Mutating a nanobody against ribosomal protein eS24

The target is small ribosomal subunit protein eS24 from Methanosarcinales: MEDALMAIEIVKDVENVLLNRRDIVFKTEGTGISRKSAKSTLVALLDTTPELLILDRMNSQYGTQDILGYARLYDNEQNLRRIEPDYMIARNAPAKKSDGGEN

The starting binder is a nanobody: EVQLVESGGGVVQPGGSLRLSCAASGFTISSVAMYWYRQAAGIERELIASISKRGRTNYVDSVKGRFTISRDNSENTMYLQMNSLRAEDTGLYYCAAAIPRSPGSRIYKLYWGQGTLVTVSS

Modelled complex:
Amino acid sequence: MEDALMAIEIVKDVENVLLNRRDIVFKTEGTGISRKSAKSTLVALLDTTPELLILDRMNSQYGTQDILGYARLYDNEQNLRRIEPDYMIARNAPAKKSDGGEN
Amino acid sequence: EVQLVESGGGVVQPGGSLRLSCAASGFTISSVAMYWYRQAAGIERELIASISKRGRTNYVDSVKGRFTISRDNSENTMYLQMNSLRAEDTGLYYCAAAIPRSPGSRIYKLYWGQGTLVTVSS
């Protein structure tokens, strides 16, 4: 009944020269890892900021604790906003207050 | 052998401060990404702060501005300074390190210790 030791493996980290980004495939295991926690863990591992990393998908495998994830790491926010659709950016934003129509 | 030992937990009143320590052995903390997680009763373990191998720090919104992660490479020790503590900060605090499976590998295992308890109550 012990919590499983959490593991994260960067399976692929490939430069996408056409889009000036790194395309990342990762694997993780462990009960209870959330999308938010997985992203935050990757941010530090990849030495970046949350604003430059887009977590696309985390695919659970039925009957296992393995999760296969896909992420994209940009070199600047301008490039990220040019390429990523608004819904993906919103899914990846931290939960926070947004009181005004600030930029 | 990789080992992480947390210390500095205790009982503190709301608005108070605590400094947690994470003493590491078996690896050099400046060569890896390190993390603080917390787990409150009935809630899943959550990452709250991180520091990259180059020293870049990141925080979740609930602790930003109140908690500061730092490290002392000469002591191979990571710290979490917790200020303006609230009742919802109560929980078991773990440090963790993402250590490559072999030199140069991009496959990392996350190691963590047994945790140190922080209780914020009147």

The site spans a target strand around Met6 to Ile10, a helix carrying Ser40, Thr41, Ala44 and Leu45, and the following loop at Asp47 to Thr49. The nanobody's CDR3 runs along the strand, CDR1 faces the helix, and CDR2 meets the loop. Numbering is sequential along each chain, not by an antibody scheme.

Each step mutates the parent sequence, meaning the best binder so far. All structures and outcomes here come from computation, not experiment.

How does Ala33Ser/Arg54Ser alter the interaction with the target?

Prediction: It leaves the interaction essentially unaltered, and the parent sequence stays. In CDR1, Ala33 touches target Ala44 and Leu45, while the more polar serine keeps only Ala44. In CDR2, position 54 trades a salt bridge with target Asp47 for a hydrogen bond.

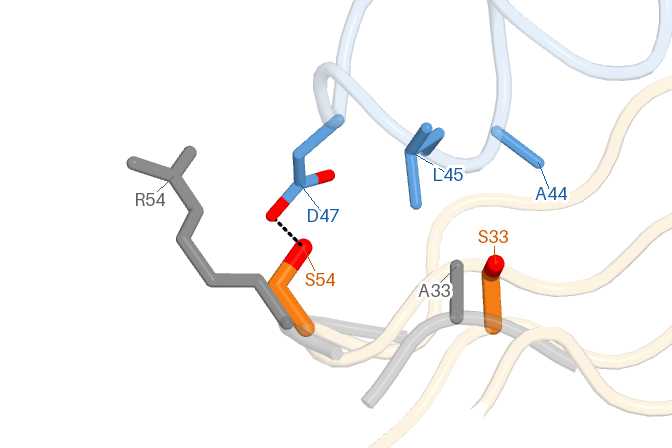
Ala33Ser/Arg54Ser, with old side chains in gray, new ones in orange, and target Ala44, Leu45 and Asp47 in blue. Only one of the repeated predictions is pictured each time, with dashes for its possible hydrogen bonds; a bond that most other predictions lack is treated as absent in the text.

True or false: Tyr108Phe changes binding very little?

Prediction: True, and the mutation is not kept. Either residue at this CDR3 position forms a backbone hydrogen bond with target Ile8 and rests against target Leu45, so the tyrosine hydroxyl appears dispensable.

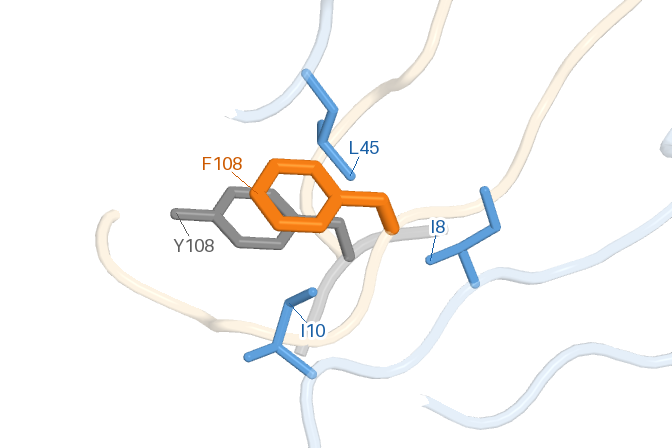
Tyr108Phe beside target Ile8, Ile10 and Leu45.

Does Asn58Lys make the association less stable?

Prediction: Yes, it becomes less stable, so Asn58 stays. This CDR2 asparagine hydrogen-bonds to the backbone of target Thr48 and lies against Pro50, whereas lysine only grazes them. The nanobody shifts, losing packing against target Ala44, Asp47 and Thr48 and bringing its Arg106 near the like-charged target Arg22. A long, charged side chain seems a poor substitute for the short amide.

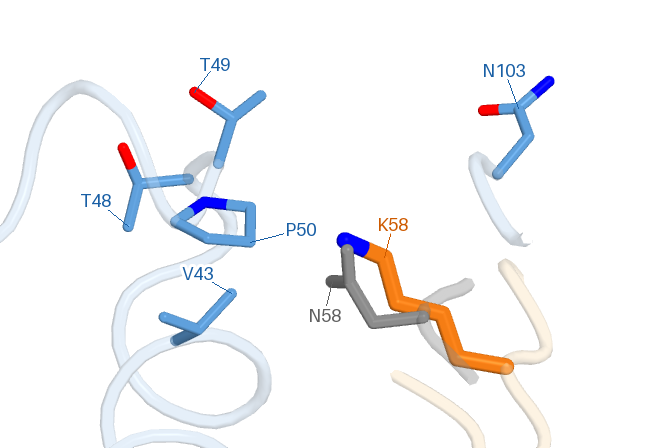
Asn58Lys with target Val43, Thr48, Thr49 and Pro50.

Does Tyr35Asn/Ser50Gly reduce binding?

Prediction: Yes, it reduces it greatly, and both mutations are dropped. Tyr35 in CDR1 covers target Thr41 and Ala44 and hydrogen-bonds to the Thr41 backbone, while Ser50 in CDR2 just brushes Ala44. The variant cannot be placed reliably on the target. Losing the large ring is a plausible cause, but its effect cannot be separated from the glycine's.

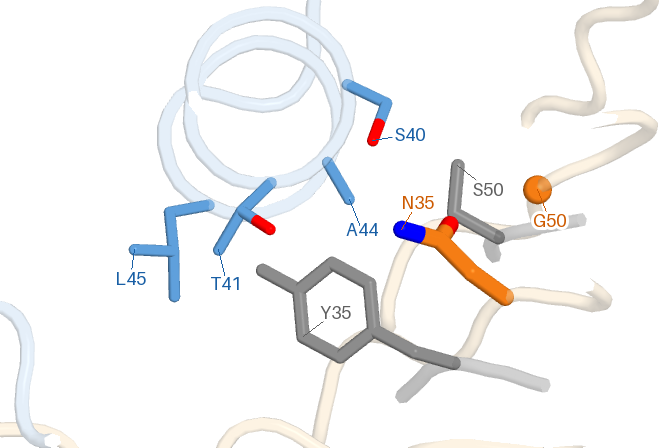
Tyr35Asn/Ser50Gly with target Ser40, Thr41, Ala44 and Leu45.

Does the Ser50Ile/Ile51Leu variant show enhanced affinity over the parent sequence?

Prediction: No, affinity is sharply diminished, and the parent sequence stands. Of these CDR2 residues, Ser50 makes only glancing contact with target Ala44, and Ile51 has no consistent partner. No dependable binding geometry emerges afterward. A branched side chain at 50 may crowd the helix, or the change at 51 may disturb CDR2, but the contacts cannot decide this.

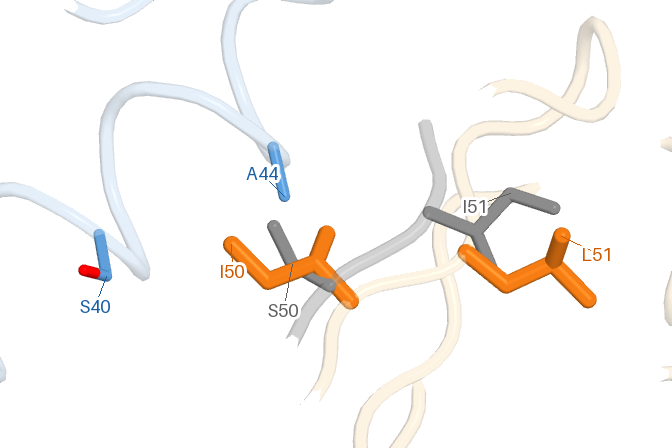
Ser50Ile/Ile51Leu near target Ser40 and Ala44.

Is the nanobody a worse binder after Arg54Ser alone?

Prediction: No, it binds better, and this becomes the parent sequence. A hydrogen bond to target Asp47 again replaces the salt bridge, and binder Leu110 loses its packing against target Met6. The contacts do not obviously explain the gain, though a short serine may cost less to hold in place than a flexible arginine. Since Ala33Ser/Arg54Ser is neutral, Ser33 probably cancels the benefit in that pair.

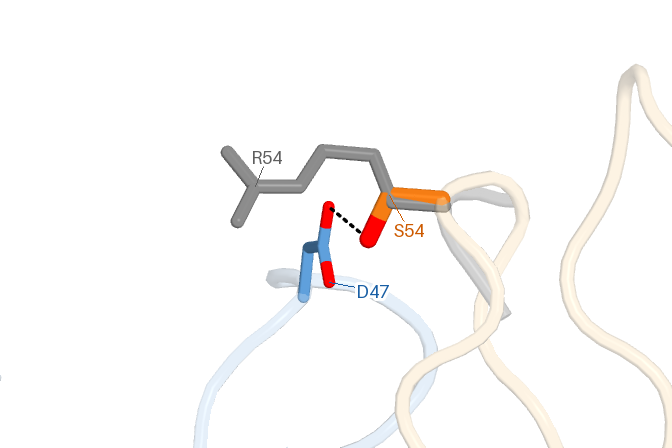
Arg54Ser next to target Asp47.

What does Ser52Arg do to the interaction?

Prediction: The interaction is greatly diminished, so Ser52 remains. This CDR2 serine nestles against target Ala44 and Asp47 and hydrogen-bonds to the aspartate. With arginine, the modelled complex has no trustworthy arrangement. Although the charge complements Asp47, there is probably too little room for so long a side chain.

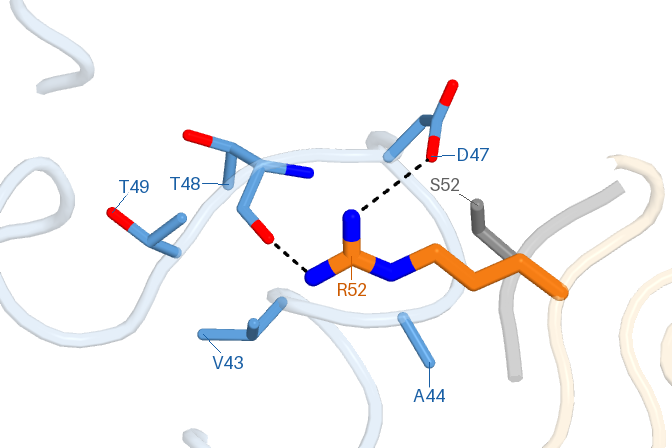
Ser52Arg among target Val43, Ala44, Asp47, Thr48 and Thr49.

True or false: Asn58Arg/Tyr108Phe makes little difference to binding?

Prediction: False; binding deteriorates, and neither mutation is kept. Arg58 still touches target Pro50 but lacks the hydrogen bond to Thr48. The nanobody moves, and although Phe108 stays against target Leu45, the backbone bonds from binder positions 106 and 108 to target Ile10 and Ile8 disappear. New hydrogen bonds to target Ser37, Leu45 and Asp47 apparently do not compensate. Arg58 is the likelier cause, since Tyr108Phe alone is neutral in the starting sequence and lysine at 58 also displaces the binder.

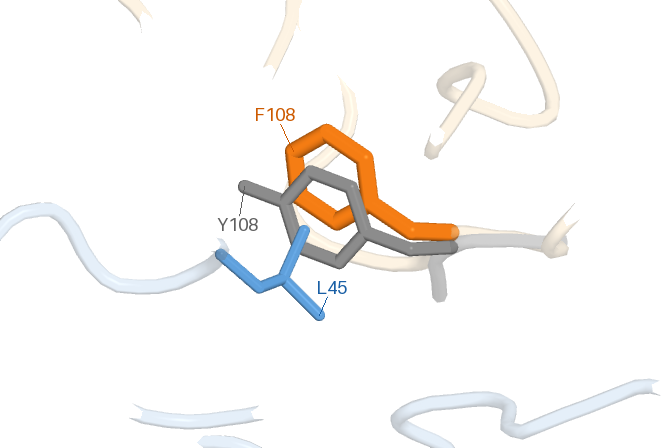
Tyr108Phe beside target Leu45, with the old binder overlaid on the new pose.

Does Ala33Pro destabilize the association?

Prediction: No, the association becomes more stable, and Pro33 joins the parent sequence. In the outgoing parent, Ala33 contacts only target Ala44. Proline reaches Leu45 too, and binder Leu110 regains its packing against target Met6. The compact, nonpolar ring plausibly suits this hydrophobic face of the helix.

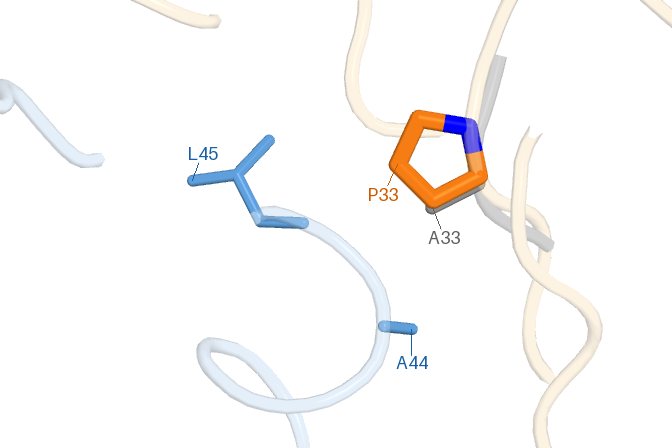
Ala33Pro facing target Ala44 and Leu45.

Does Ala98Leu/Ile107Val reduce binding to the target?

Prediction: No, it increases it, and both CDR3 mutations are carried forward. Ala98 scarcely reaches target Leu45, but leucine settles against both Ile8 and Leu45, spanning strand and helix. Val107 touches target Glu9 just as isoleucine does. The gain comes despite lost hydrogen bonds from binder Tyr37 to target Thr41 and from binder Asn58 to target Thr48, and a lost contact between binder Leu110 and target Ala7. Better hydrophobic filling at 98 is a reasonable explanation, but neither mutation is tested alone.

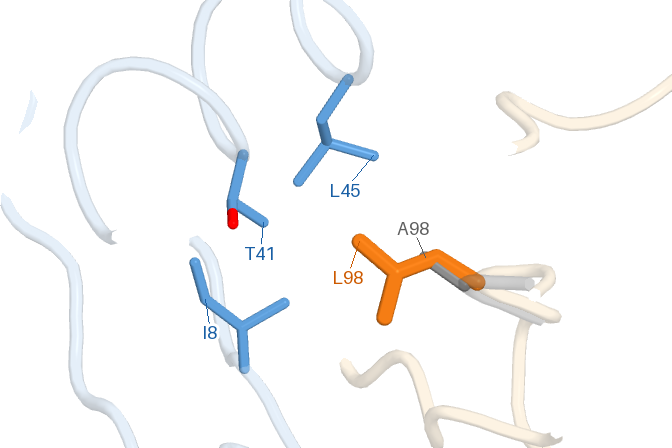
Ala98Leu with target Ile8, Thr41 and Leu45.

Does the Leu110Met variant have higher affinity than the parent sequence?

Prediction: No, affinity is comparable, and Leu110 stays. Methionine preserves this CDR3 position's contact with target Leu5 and its backbone bond to Met6. It adds packing against Met6, while binder Trp112 gains a hydrogen bond to the target Leu5 backbone. These extra contacts bring no clear advantage.

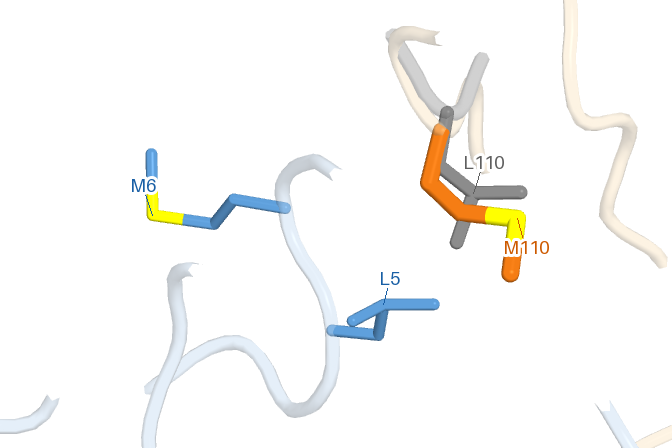
Leu110Met alongside target Leu5 and Met6.

Is the nanobody a worse binder after Tyr35Arg?

Prediction: Yes, it binds far worse, so Tyr35 is retained. Arginine hydrogen-bonds to target Thr41 and the Ser40 backbone but gives up tyrosine's contact with Ala44. Binder Leu47, Ser52 and Leu98 lose their packing against target Ser40, Ala44 and Ile8, respectively. Leu98 now meets target Thr41, and binder Arg106 forms a salt bridge with target Glu9, yet neither rescues the design. This spot seems to favor a broad aromatic surface over a charge.

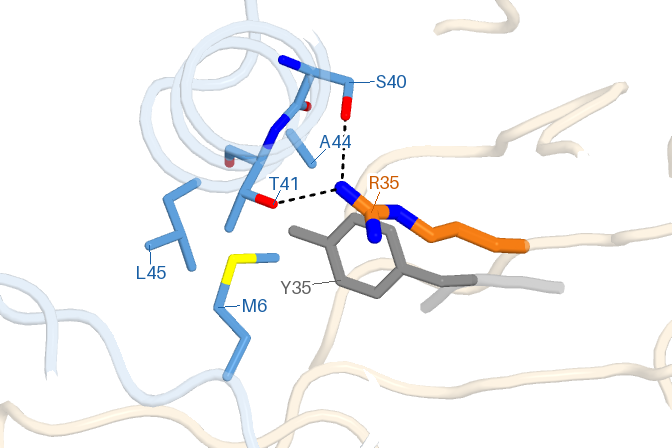
Tyr35Arg with target Met6, Ser40, Thr41, Ala44 and Leu45.

How does Ser54Arg/Tyr108Lys change the interaction?

Prediction: It is greatly diminished, and the pair is discarded. Ser54's hydrogen bond to target Asp47 goes, and arginine finds no lasting partner. Lys108 still touches target Leu45 but loses both packing and backbone bonding with Ile8. As the nanobody shifts, its Arg106 separates from target Ile10 and its Ser52 from target Ala44. A ring at 108 may help hold CDR3 against the strand, but this step also undoes a favorable mutation, so both changes may contribute.

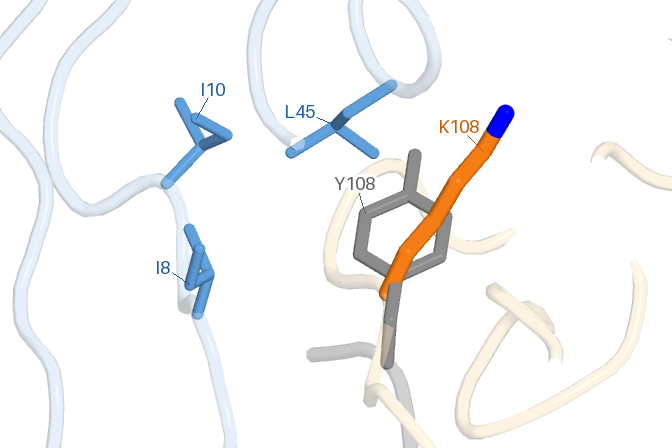
Tyr108Lys near target Ile8, Ile10 and Leu45.

True or false: Arg56Ser leaves binding much as it is?

Prediction: True, and the parent sequence is unchanged. Arg56 in CDR2 forms a salt bridge with target Asp47 and leans on Thr48, while serine hardly reaches either. The salt bridge seems to add little, as is common for charge pairs that compete with water.

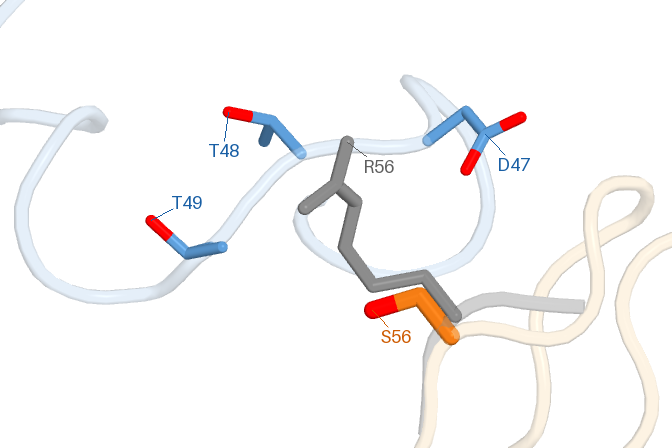
Arg56Ser by target Asp47, Thr48 and Thr49.

Does Ser31Ala/Lys109Gln make the complex less stable?

Prediction: No, stability is about the same, and the mutations are not adopted. Position 31 in CDR1 has no persistent target contact either way. In CDR3, Lys109 skims target Met6 and Ala7, whereas glutamine hydrogen-bonds to the Met6 backbone. Binder Arg45 also gains a salt bridge with target Glu2, without evident net benefit.

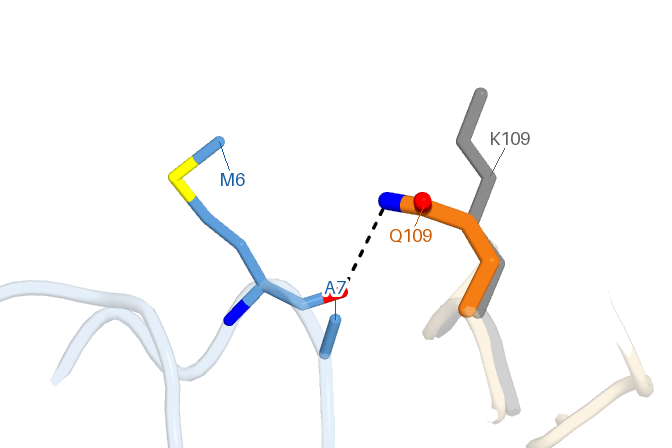
Lys109Gln next to target Met6 and Ala7.

Does Pro33Ala reduce binding?

Prediction: No, binding holds, though the parent sequence keeps Pro33. Alanine retains the contact with target Ala44 and loses Leu45. Proline's earlier advantage therefore seems to depend on context, perhaps because binder Leu98 now also covers target Leu45.

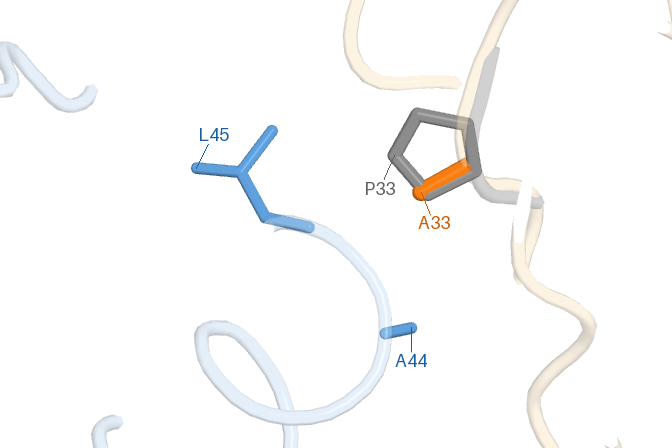
Pro33Ala opposite target Ala44 and Leu45.

The best design overall carries Ala33Pro/Arg54Ser/Ala98Leu/Ile107Val. It is predicted to bind far better than the starting nanobody, with a confidently modelled interface.

Its sequence is: EVQLVESGGGVVQPGGSLRLSCAASGFTISSVPMYWYRQAAGIERELIASISKSGRTNYVDSVKGRFTISRDNSENTMYLQMNSLRAEDTGLYYCAALIPRSPGSRVYKLYWGQGTLVTVSS

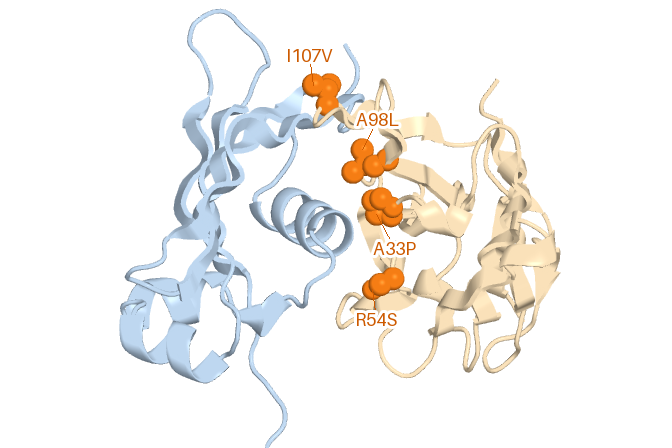
The final complex, with the target in pale blue, the binder in pale orange, and side chains that differ from the start as orange spheres.

So what does this target want from a binder? Over the target helix, the predictions favor aromatic and nonpolar side chains: binder Tyr35 against target Thr41 and Ala44, a compact proline or alanine at 33, and Leu98, introduced together with Val107, between target Ile8 and Leu45. Along the strand, they favor backbone hydrogen bonds from binder positions 106, 108 and 110 to target Ile10, Ile8 and Met6, probably supported by an aromatic ring at 108. Around target Asp47, they favor small polar side chains, with serine at binder positions 52 and 54, and nearby they prefer asparagine to a long cation at 58. Binder positions 31, 56, 109 and 110 tolerate the mutations tried.

The main thing to avoid is adding positive charge simply because the site contains an acid. Every step that introduces arginine or lysine, at 35, 52, 54, 58 or 108, lowers predicted binding, though some of these mutations come in pairs. Binder Ser50 is also best left alone, since both variants that change it fare far worse, even if neither isolates its role. Overall, the predictions appear to reward a close fit to the helix and intact pairing with the strand more than extra salt bridges.